Target, a winged helix-turn-helix transcriptional regulator from Belliella kenyensis: MKSNHGHFKIQSNWISYNDTQKKILQHLFYHNQATISELVEVTGINDKTVRLYLNQFIDNEKVIDRLSDKQRDKNAKYAFKKL

Starting antibody Fv, numbered sequentially along each chain: VH: EVQLQESGPSLVKPSQTLSLTCSVTGDSVTSGSWSWIRKFPGNKLEYMGYIMRGGSTVYHPSLKSRISITRDTSKNQYYLQLNSVTTEDTATYYCASDDDDVWGAGTTVTVSS VL: DIVLTQSPATLSVTPGDSVSLSCRASQSVIGFLHWYQQKSHESPRLLIKYASERVSGIPSRFSGSGSGTDFTLSINSVETEDFGMYFCQQVLRNPTTFGGGTKLEIK

This is the structural model for those sequences.
Amino acid sequence: MKSNHGHFKIQSNWISYNDTQKKILQHLFYHNQATISELVEVTGINDKTVRLYLNQFIDNEKVIDRLSDKQRDKNAKYAFKKL
Amino acid sequence: EVQLQESGPSLVKPSQTLSLTCSVTGDSVTSGSWSWIRKFPGNKLEYMGYIMRGGSTVYHPSLKSRISITRDTSKNQYYLQLNSVTTEDTATYYCASDDDDVWGAGTTVTVSS
Amino acid sequence: DIVLTQSPATLSVTPGDSVSLSCRASQSVIGFLHWYQQKSHESPRLLIKYASERVSGIPSRFSGSGSGTDFTLSINSVETEDFGMYFCQQVLRNPTTFGGGTKLEIK
Repeated sequence: MKSNHGHFKIQSNWISYNDTQKKILQHLFYHNQATISELVEVTGINDKTVRLYLNQFIDNEKVIDRLSDKQRDKNAKYAFKKL
Repeated sequence: EVQLQESGPSLVKPSQTLSLTCSVTGDSVTSGSWSWIRKFPGNKLEYMGYIMRGGSTVYHPSLKSRISITRDTSKNQYYLQLNSVTTEDTATYYCASDDDDVWGAGTTVTVSS
Repeated sequence: DIVLTQSPATLSVTPGDSVSLSCRASQSVIGFLHWYQQKSHESPRLLIKYASERVSGIPSRFSGSGSGTDFTLSINSVETEDFGMYFCQQVLRNPTTFGGGTKLEIK
């Protein structure tokens, strides 16, 4: 039920993700966490689009957490939820 | 069209450093991620690591203490350095672009005294 | 490390046959699985990325399916240029790992 919950949700939606979304997910699985800046580097996509996709993973699949106490923290890290 | 070509020695002695060069044409070495992969005798492939467009590197955990991947933007090349080699490092070495799915032709390196 | 087990190790077929190559992962890799072809004396060539996305320029007779732990590369009506080695690769976790390969050979 731990990381398997996140895997199941992502697996069931796999066909619907575009390449940029898959690269974001790949990086988070591979490195455990990332900042927006790191995800921009790996995808080559602007920070607005990266934030949009992260918010979709947070809000829709509910499998990613934003790891920051502050509302506006450019160094906030994003990671899969731990259960 | 992106093309990659490996170059370096075909024979290296145990305990020495293996140094290989990948020459990139058709794209800038700073525009994507660039990797090193090796194929052992017996057809086993191992992904050694890569360097990202920003210069950060990711290495196979078992190689981390002795591997270095670097680049030279003025020559449009990137490099593999593998320290303290043993006969178990005998393999065909490939450079590759992860973004463009382009591999070099490979270079066979034998580690033998 | 995530272990990928490919079966069969060797597959002997006649051109025109349709075949399926299996790759099984020791733990779920979701859809983070690629398929490569390597012919004799050539470098590997990416066929399928992310389980089912055929790379541009790859003939439509190649297709990939599966998710989680069980993946299949299908070749509809094998052609003579298709003989060679086929490898799967997981790209979910470091170290990324490859399967041991399936040799597709002429019967």

All structures and binding effects here are computer predictions, not measurements.

## Variant 1: CDR-L1

Q: With light G31->L/F32->R, is binding to the target tightened or loosened?

A: Greatly loosened, the prediction says, and no reliable pose emerges. In the parent, the best design so far, light G31 grazes target W14, while light F32 rests against target W14, L25, Q26 and F29. Arginine probably suits this largely hydrophobic patch poorly, though leucine could also crowd it.

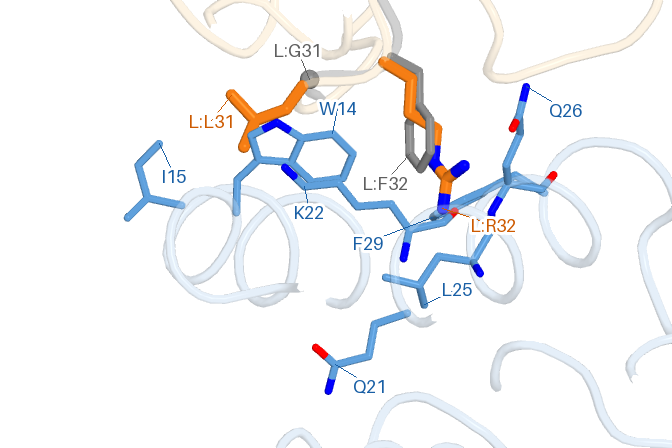
Light G31->L/F32->R, laid onto the parent's pose near target W14, L25, Q26 and F29, with old side chains gray, new ones orange and target residues blue. Throughout, dashed lines are the polar contacts of just the one model drawn; the text goes by what most predictions agree on, which may be fewer bonds.

## Variant 2: CDR-H2

Q: After heavy G54->R/V58->S, does binding go down?

A: No, predicted binding goes up. Heavy R54 keeps glycine's backbone hydrogen bond to target E41 and adds packing against it, while heavy R53 gains a bond to the E41 backbone. Heavy S58 only brushes target Y30 and H31, where valine packed. A long, positive side chain beside glutamate plausibly outweighs that loss, although neither replacement is tested alone. This becomes the parent.

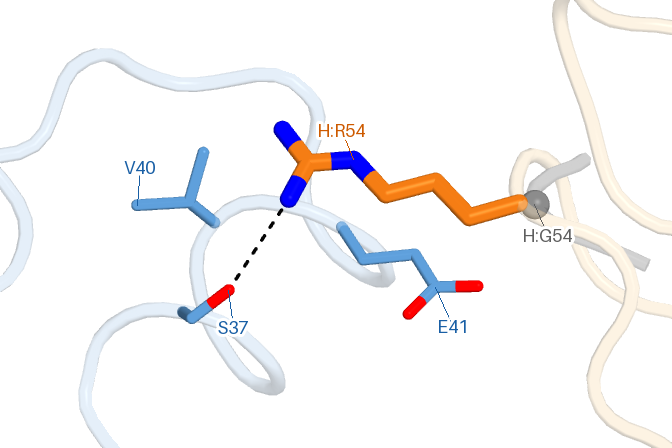
Heavy G54->R with target S37, V40 and E41.

## Variant 3: CDR-H2 and CDR-L3

Q: Would you expect heavy R54->D and light R93->L to destabilise the complex?

A: Yes, it is likely destabilised, and the pose changes. Heavy D54 hydrogen-bonds to target S37 instead of engaging E41, perhaps because the two acids repel. Light 93 trades a hydrogen bond to the target F29 backbone for contact with target I45. The parent stays.

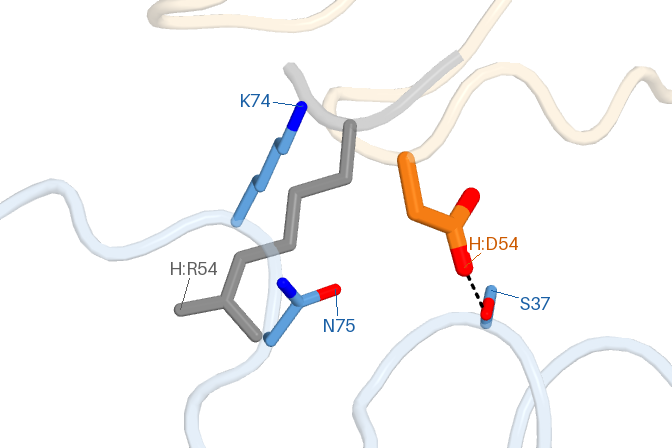
Heavy R54->D with target S37, K74 and N75, the parent laid onto the variant's pose.

## Variant 4: CDR-L2

Q: Does light Y50->V/E53->H disrupt association with the target?

A: Yes, predicted association is severely disrupted, leaving no trustworthy pose. Light Y50 lies against target W14 and K22 and hydrogen-bonds to W14 and Q26. Light E53 forms a salt bridge with target K22, despite sitting near the acidic D19. Valine lacks the ring's reach and histidine the negative charge, so either loss could matter.

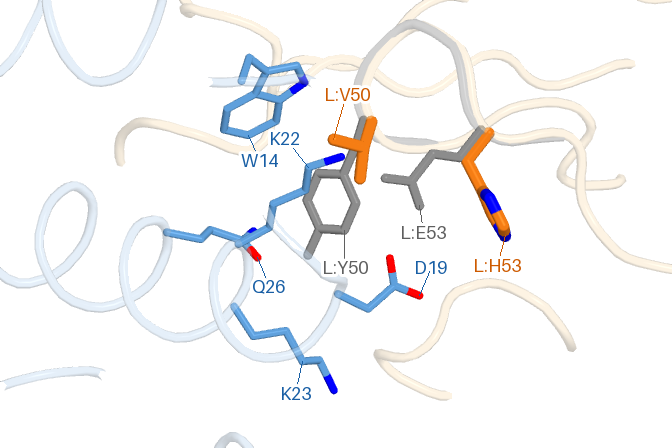
Light Y50->V/E53->H, laid onto the parent's pose near target W14, D19, K22 and Q26.

## Variant 5: CDR-L1 and CDR-L3

Q: Does light G31->R/N94->F tighten or loosen binding?

A: It loosens it, by the look of the model. Light R31 reaches target Q11, and light F94 touches target Y30 and H31 but cannot keep asparagine's hydrogen bond to Y30. Light S28 loses its bonds to target H7 and Q11, and light I30 leaves target I10. New heavy-chain contacts with target V42 and T43 apparently fail to compensate, and heavy R53 now sits near the like-charged target K23.

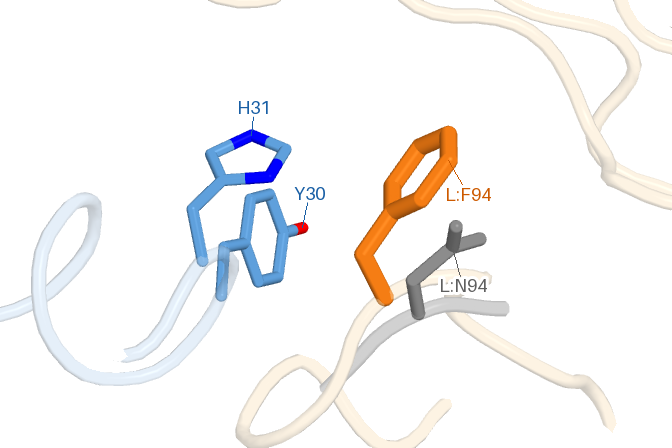
Light N94->F with target Y30 and H31.

## Variant 6: CDR-H2

Q: Does binding drop after heavy R54->E/S56->F?

A: Yes, predicted binding drops sharply, with no dependable pose. Both parent residues hydrogen-bond to target E41. The variant puts a negative charge beside that glutamate and removes serine's hydroxyl, probably spoiling the loop's fit.

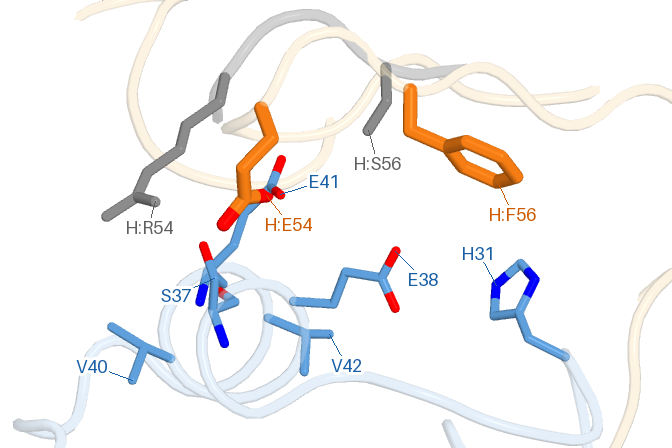
Heavy R54->E/S56->F, laid onto the parent's pose near target H31, S37 and E41.

## Variant 7: CDR-L1

Q: Would light S28->N/G31->Q destabilise the complex?

A: No, the complex is likely stabilised. Light Q31 packs against target W14, which glycine only skimmed. Yet light N28 gives up serine's hydrogen bonds to target H7 and Q11, light I30 loses its W14 contact, light Y50 its backbone bond to W14, and light K49 its salt bridge with target D19. Covering tryptophan from position 31 may help, but the contacts do not fully explain the gain. Both replacements carry forward.

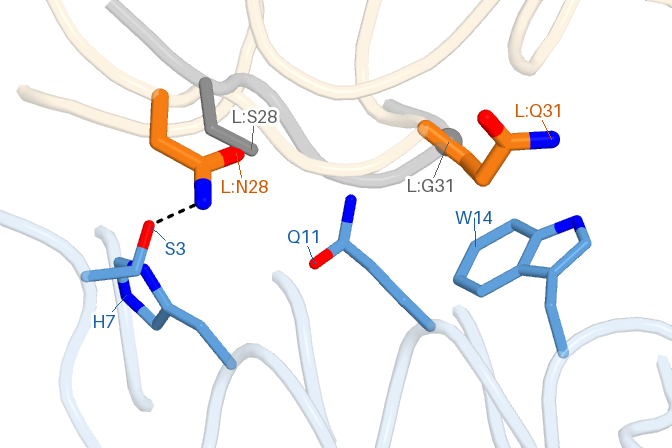
Light S28->N/G31->Q with target S3, H7, Q11 and W14.

## Variant 8: CDR-L1 and CDR-L3

Q: Is association disrupted by light N28->S/R93->Y?

A: No, predicted association is essentially unaffected. Light 28 stays marginal to the interface. Light Y93 hydrogen-bonds to target H7 and leans on F29, which arginine hardly reached, but light F32 loses contact with target L25 and F29. These changes may cancel, and the parent stays.

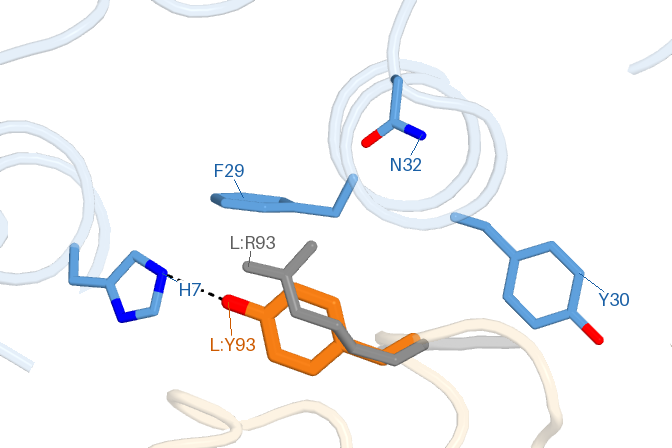
Light R93->Y with target H7, F29, Y30 and N32.

## Variant 9: CDR-H2 and CDR-L3

Q: With heavy R54->D and light V91->I, is binding tightened or loosened?

A: Much loosened in the prediction, which settles on no convincing pose. Heavy R54 hydrogen-bonds to target S37 and E41 in the parent, and an acid again seems unwelcome there. Light V91 sits against target Q26 and bonds to it through the backbone, so isoleucine's extra bulk may also interfere.

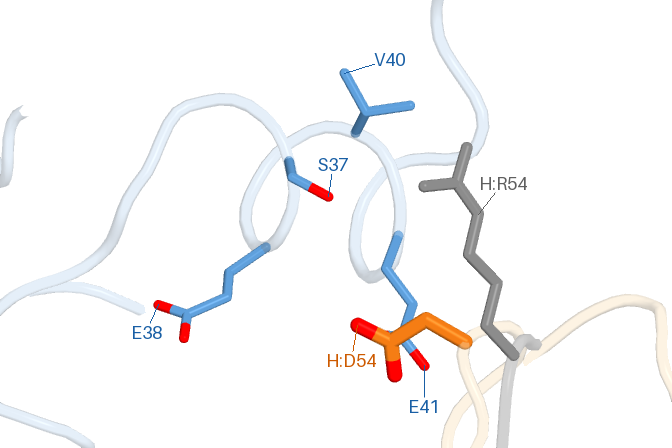
Heavy R54->D, laid onto the parent's pose near target S37, E38, V40 and E41.

## Variant 10: CDR-H2 and CDR-H3

Q: After heavy R53->K/D99->N, does binding go down?

A: No, predicted binding stays about level. Heavy K53 still touches target E41 but lacks arginine's hydrogen bonds to the E41 and V42 backbone. Heavy N99 loses the salt bridge with target K23, and light V91 its packing against target Q26. Relief of the repulsion between heavy R53 and target K23 may offset these losses. The parent stays.

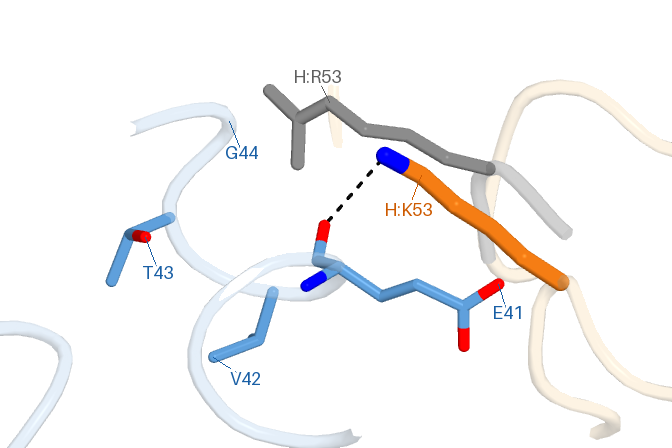
Heavy R53->K with target E41, V42, T43 and G44.

## Variant 11: CDR-H2 and light framework

Q: Would you expect heavy R54->N and light K49->N to destabilise the complex?

A: Yes, it is likely badly destabilised, and no pose can be trusted. Light K49 has no lasting target contact in the parent, so suspicion falls on losing heavy R54 beside target S37 and E41. Asparagine is neutral, which suggests that acid repulsion is not the whole story at this position.

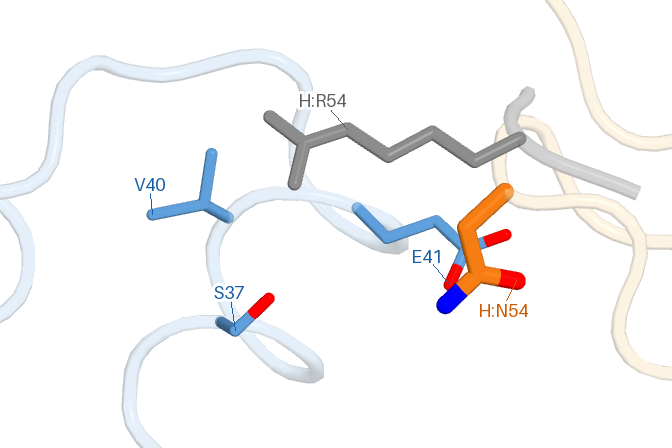
Heavy R54->N, laid onto the parent's pose near target S37, V40 and E41.

## Variant 12: CDR-L2 and CDR-L3

Q: Does light Y50->L/V91->T disrupt association?

A: Yes, association is predicted to weaken. Light L50 still meets target W14 but no longer K22. Light T91 keeps the backbone bond to target Q26 without valine's packing. Both sites lose contact, which probably accounts for the decline.

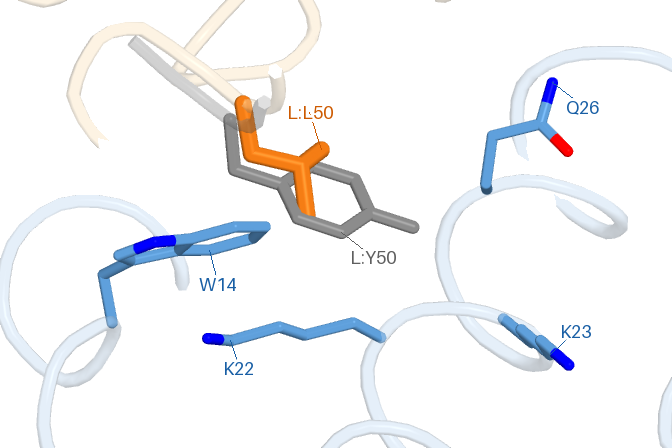
Light Y50->L with target W14, K22, K23 and Q26.

## Variant 13: CDR-H2 and CDR-H3

Q: Does heavy R54->K/D99->L tighten or loosen binding?

A: Seemingly neither, in the model. Heavy K54 loses the bond to target S37 but preserves the packing and backbone bond at E41, suggesting that another long, positive side chain serves. Heavy L99 gives up the salt bridge with target K23, while light K49 regains one with target D19. The parent stays.

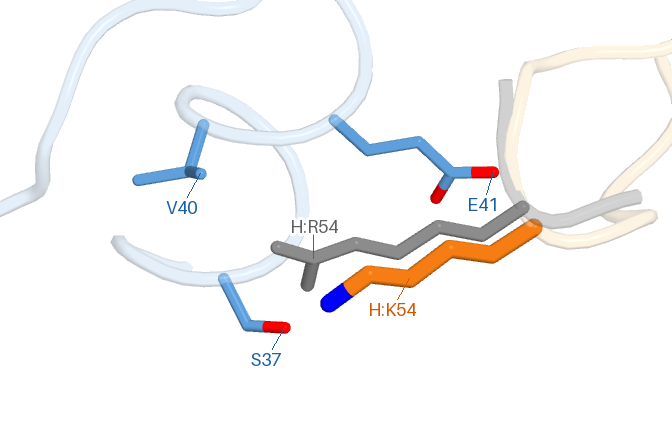
Heavy R54->K with target S37, V40 and E41.

## Variant 14: CDR-L1 and CDR-L3

Q: Does binding fall after light Q31->V/T96->I?

A: No, computed binding holds roughly steady. Light V31 covers target W14 as glutamine does, so the amide seems dispensable. Light I96 exchanges a backbone hydrogen bond to target Y30 for packing. Nearby shifts go both ways, with light Y50 moving from target K22 to Q26 and light F32 leaving target L25. The parent stays.

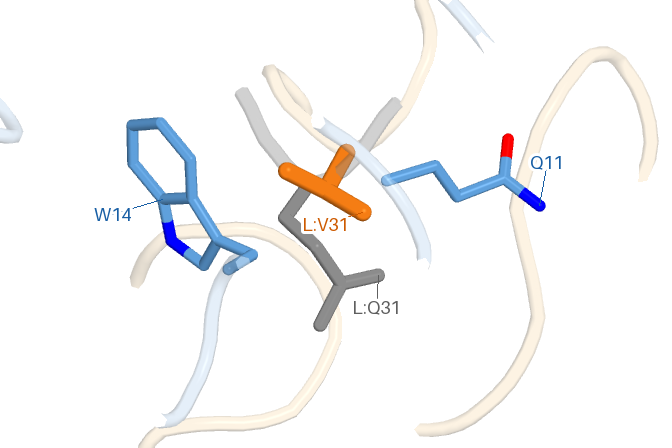
Light Q31->V with target Q11 and W14.

## Variant 15: CDR-H2 and CDR-L3

Q: Would heavy Y50->T and light N94->T destabilise the complex?

A: Yes, it is likely destabilised by a wide margin. Heavy T50 loses tyrosine's hydrogen bond to target H31, and light T94 touches target Y30 without asparagine's bond. Heavy M52 also loses its packing, and heavy R54 its backbone bond, at target E41. The two polar contacts may help position the neighbouring loop.

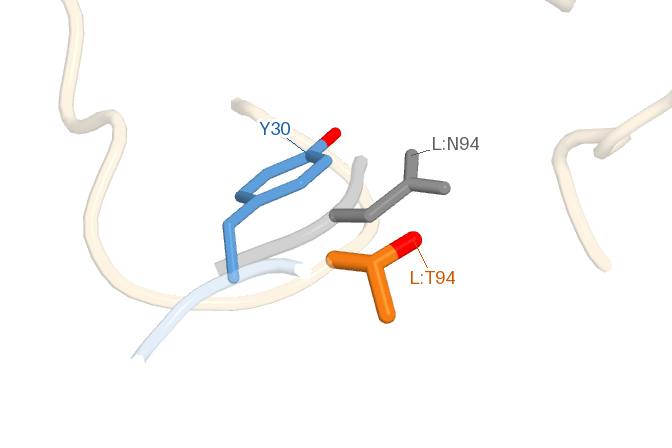
Light N94->T with target Y30.

## Variant 16: CDR-L1 and CDR-L3

Q: Does light F32->Q/V91->L disrupt association?

A: Yes, predicted association suffers heavily, and no credible pose remains. As in variant 1, a polar side chain replaces the ring that spans target W14, L25, Q26 and F29. Leucine also adds bulk beside target Q26, so the blame cannot be separated.

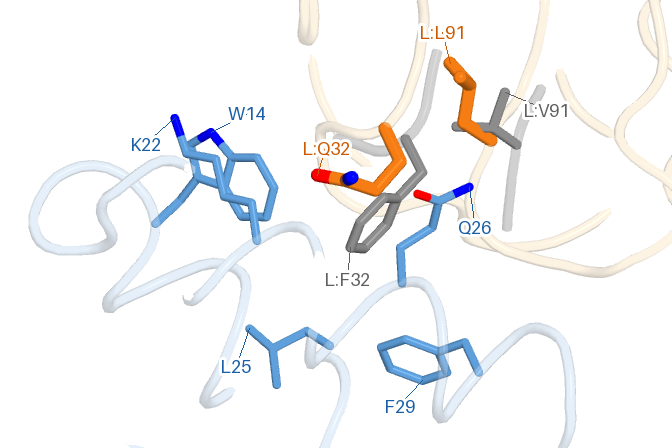
Light F32->Q/V91->L, laid onto the parent's pose near target W14, L25, Q26 and F29.

## Variant 17: CDR-H1 and CDR-L3

Q: With heavy G32->D and light V91->D, is binding tightened or loosened?

A: Tightened, by the look of the prediction. Light D91 keeps both the packing and the backbone bond at target Q26, and light T96 gains a further hydrogen bond to target Y30. Heavy 32 makes no stable target contact before or after. The added bond may help, but neither aspartate can be credited alone. Both are kept.

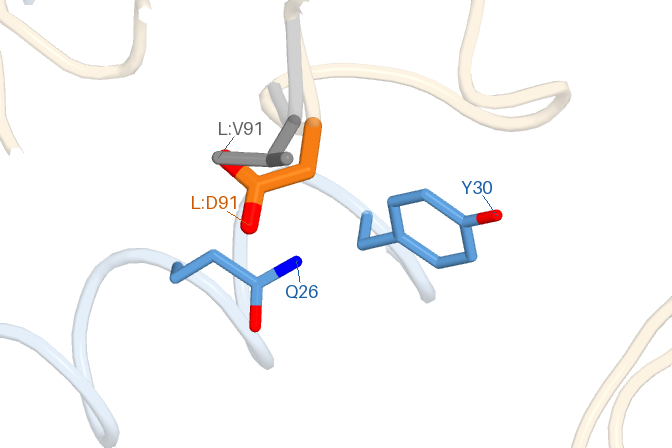
Light V91->D with target Q26 and Y30.

## What the target wants

Variant 17 is the best design overall and is predicted to bind far better than the start, with a confidently modelled interface. It carries heavy G32->D/G54->R/V58->S and light S28->N/G31->Q/V91->D.

Final sequence: VH: EVQLQESGPSLVKPSQTLSLTCSVTGDSVTSDSWSWIRKFPGNKLEYMGYIMRRGSTSYHPSLKSRISITRDTSKNQYYLQLNSVTTEDTATYYCASDDDDVWGAGTTVTVSS VL: DIVLTQSPATLSVTPGDSVSLSCRASQNVIQFLHWYQQKSHESPRLLIKYASERVSGIPSRFSGSGSGTDFTLSINSVETEDFGMYFCQQDLRNPTTFGGGTKLEIK

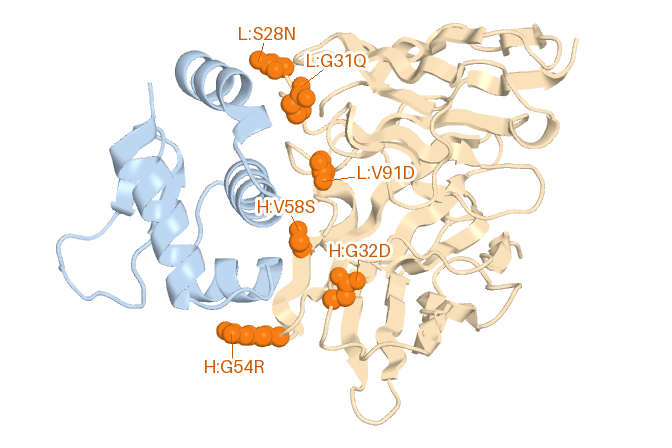
The final complex, with the target pale blue, the binder pale orange and side chains that differ from the start as orange spheres.

Because replacements come in pairs, preferences at single positions are inferred. Along the target's helical surface from W14 to F29, the predictions favor aromatic rings at light 32 and 50, with glutamine or valine at light 31 covering W14. Light I30 and L92 add hydrophobic contact with target F29, and light E53 pairs with target K22. Beside target Q26, aspartate or valine fits at light 91.

Target Y30 and H31 appear to want hydrogen-bonding partners, supplied by light N94 and heavy Y50. Around target E41, the predictions favor arginine or lysine at heavy 54, supported by heavy S56. Heavy 99 and light 28 look more forgiving.

The predictions argue against aspartate, glutamate or asparagine at heavy 54, polar replacements for light F32, shrinking either chain's Y50, losing light N94's hydrogen bond, and larger hydrophobic side chains at light 91.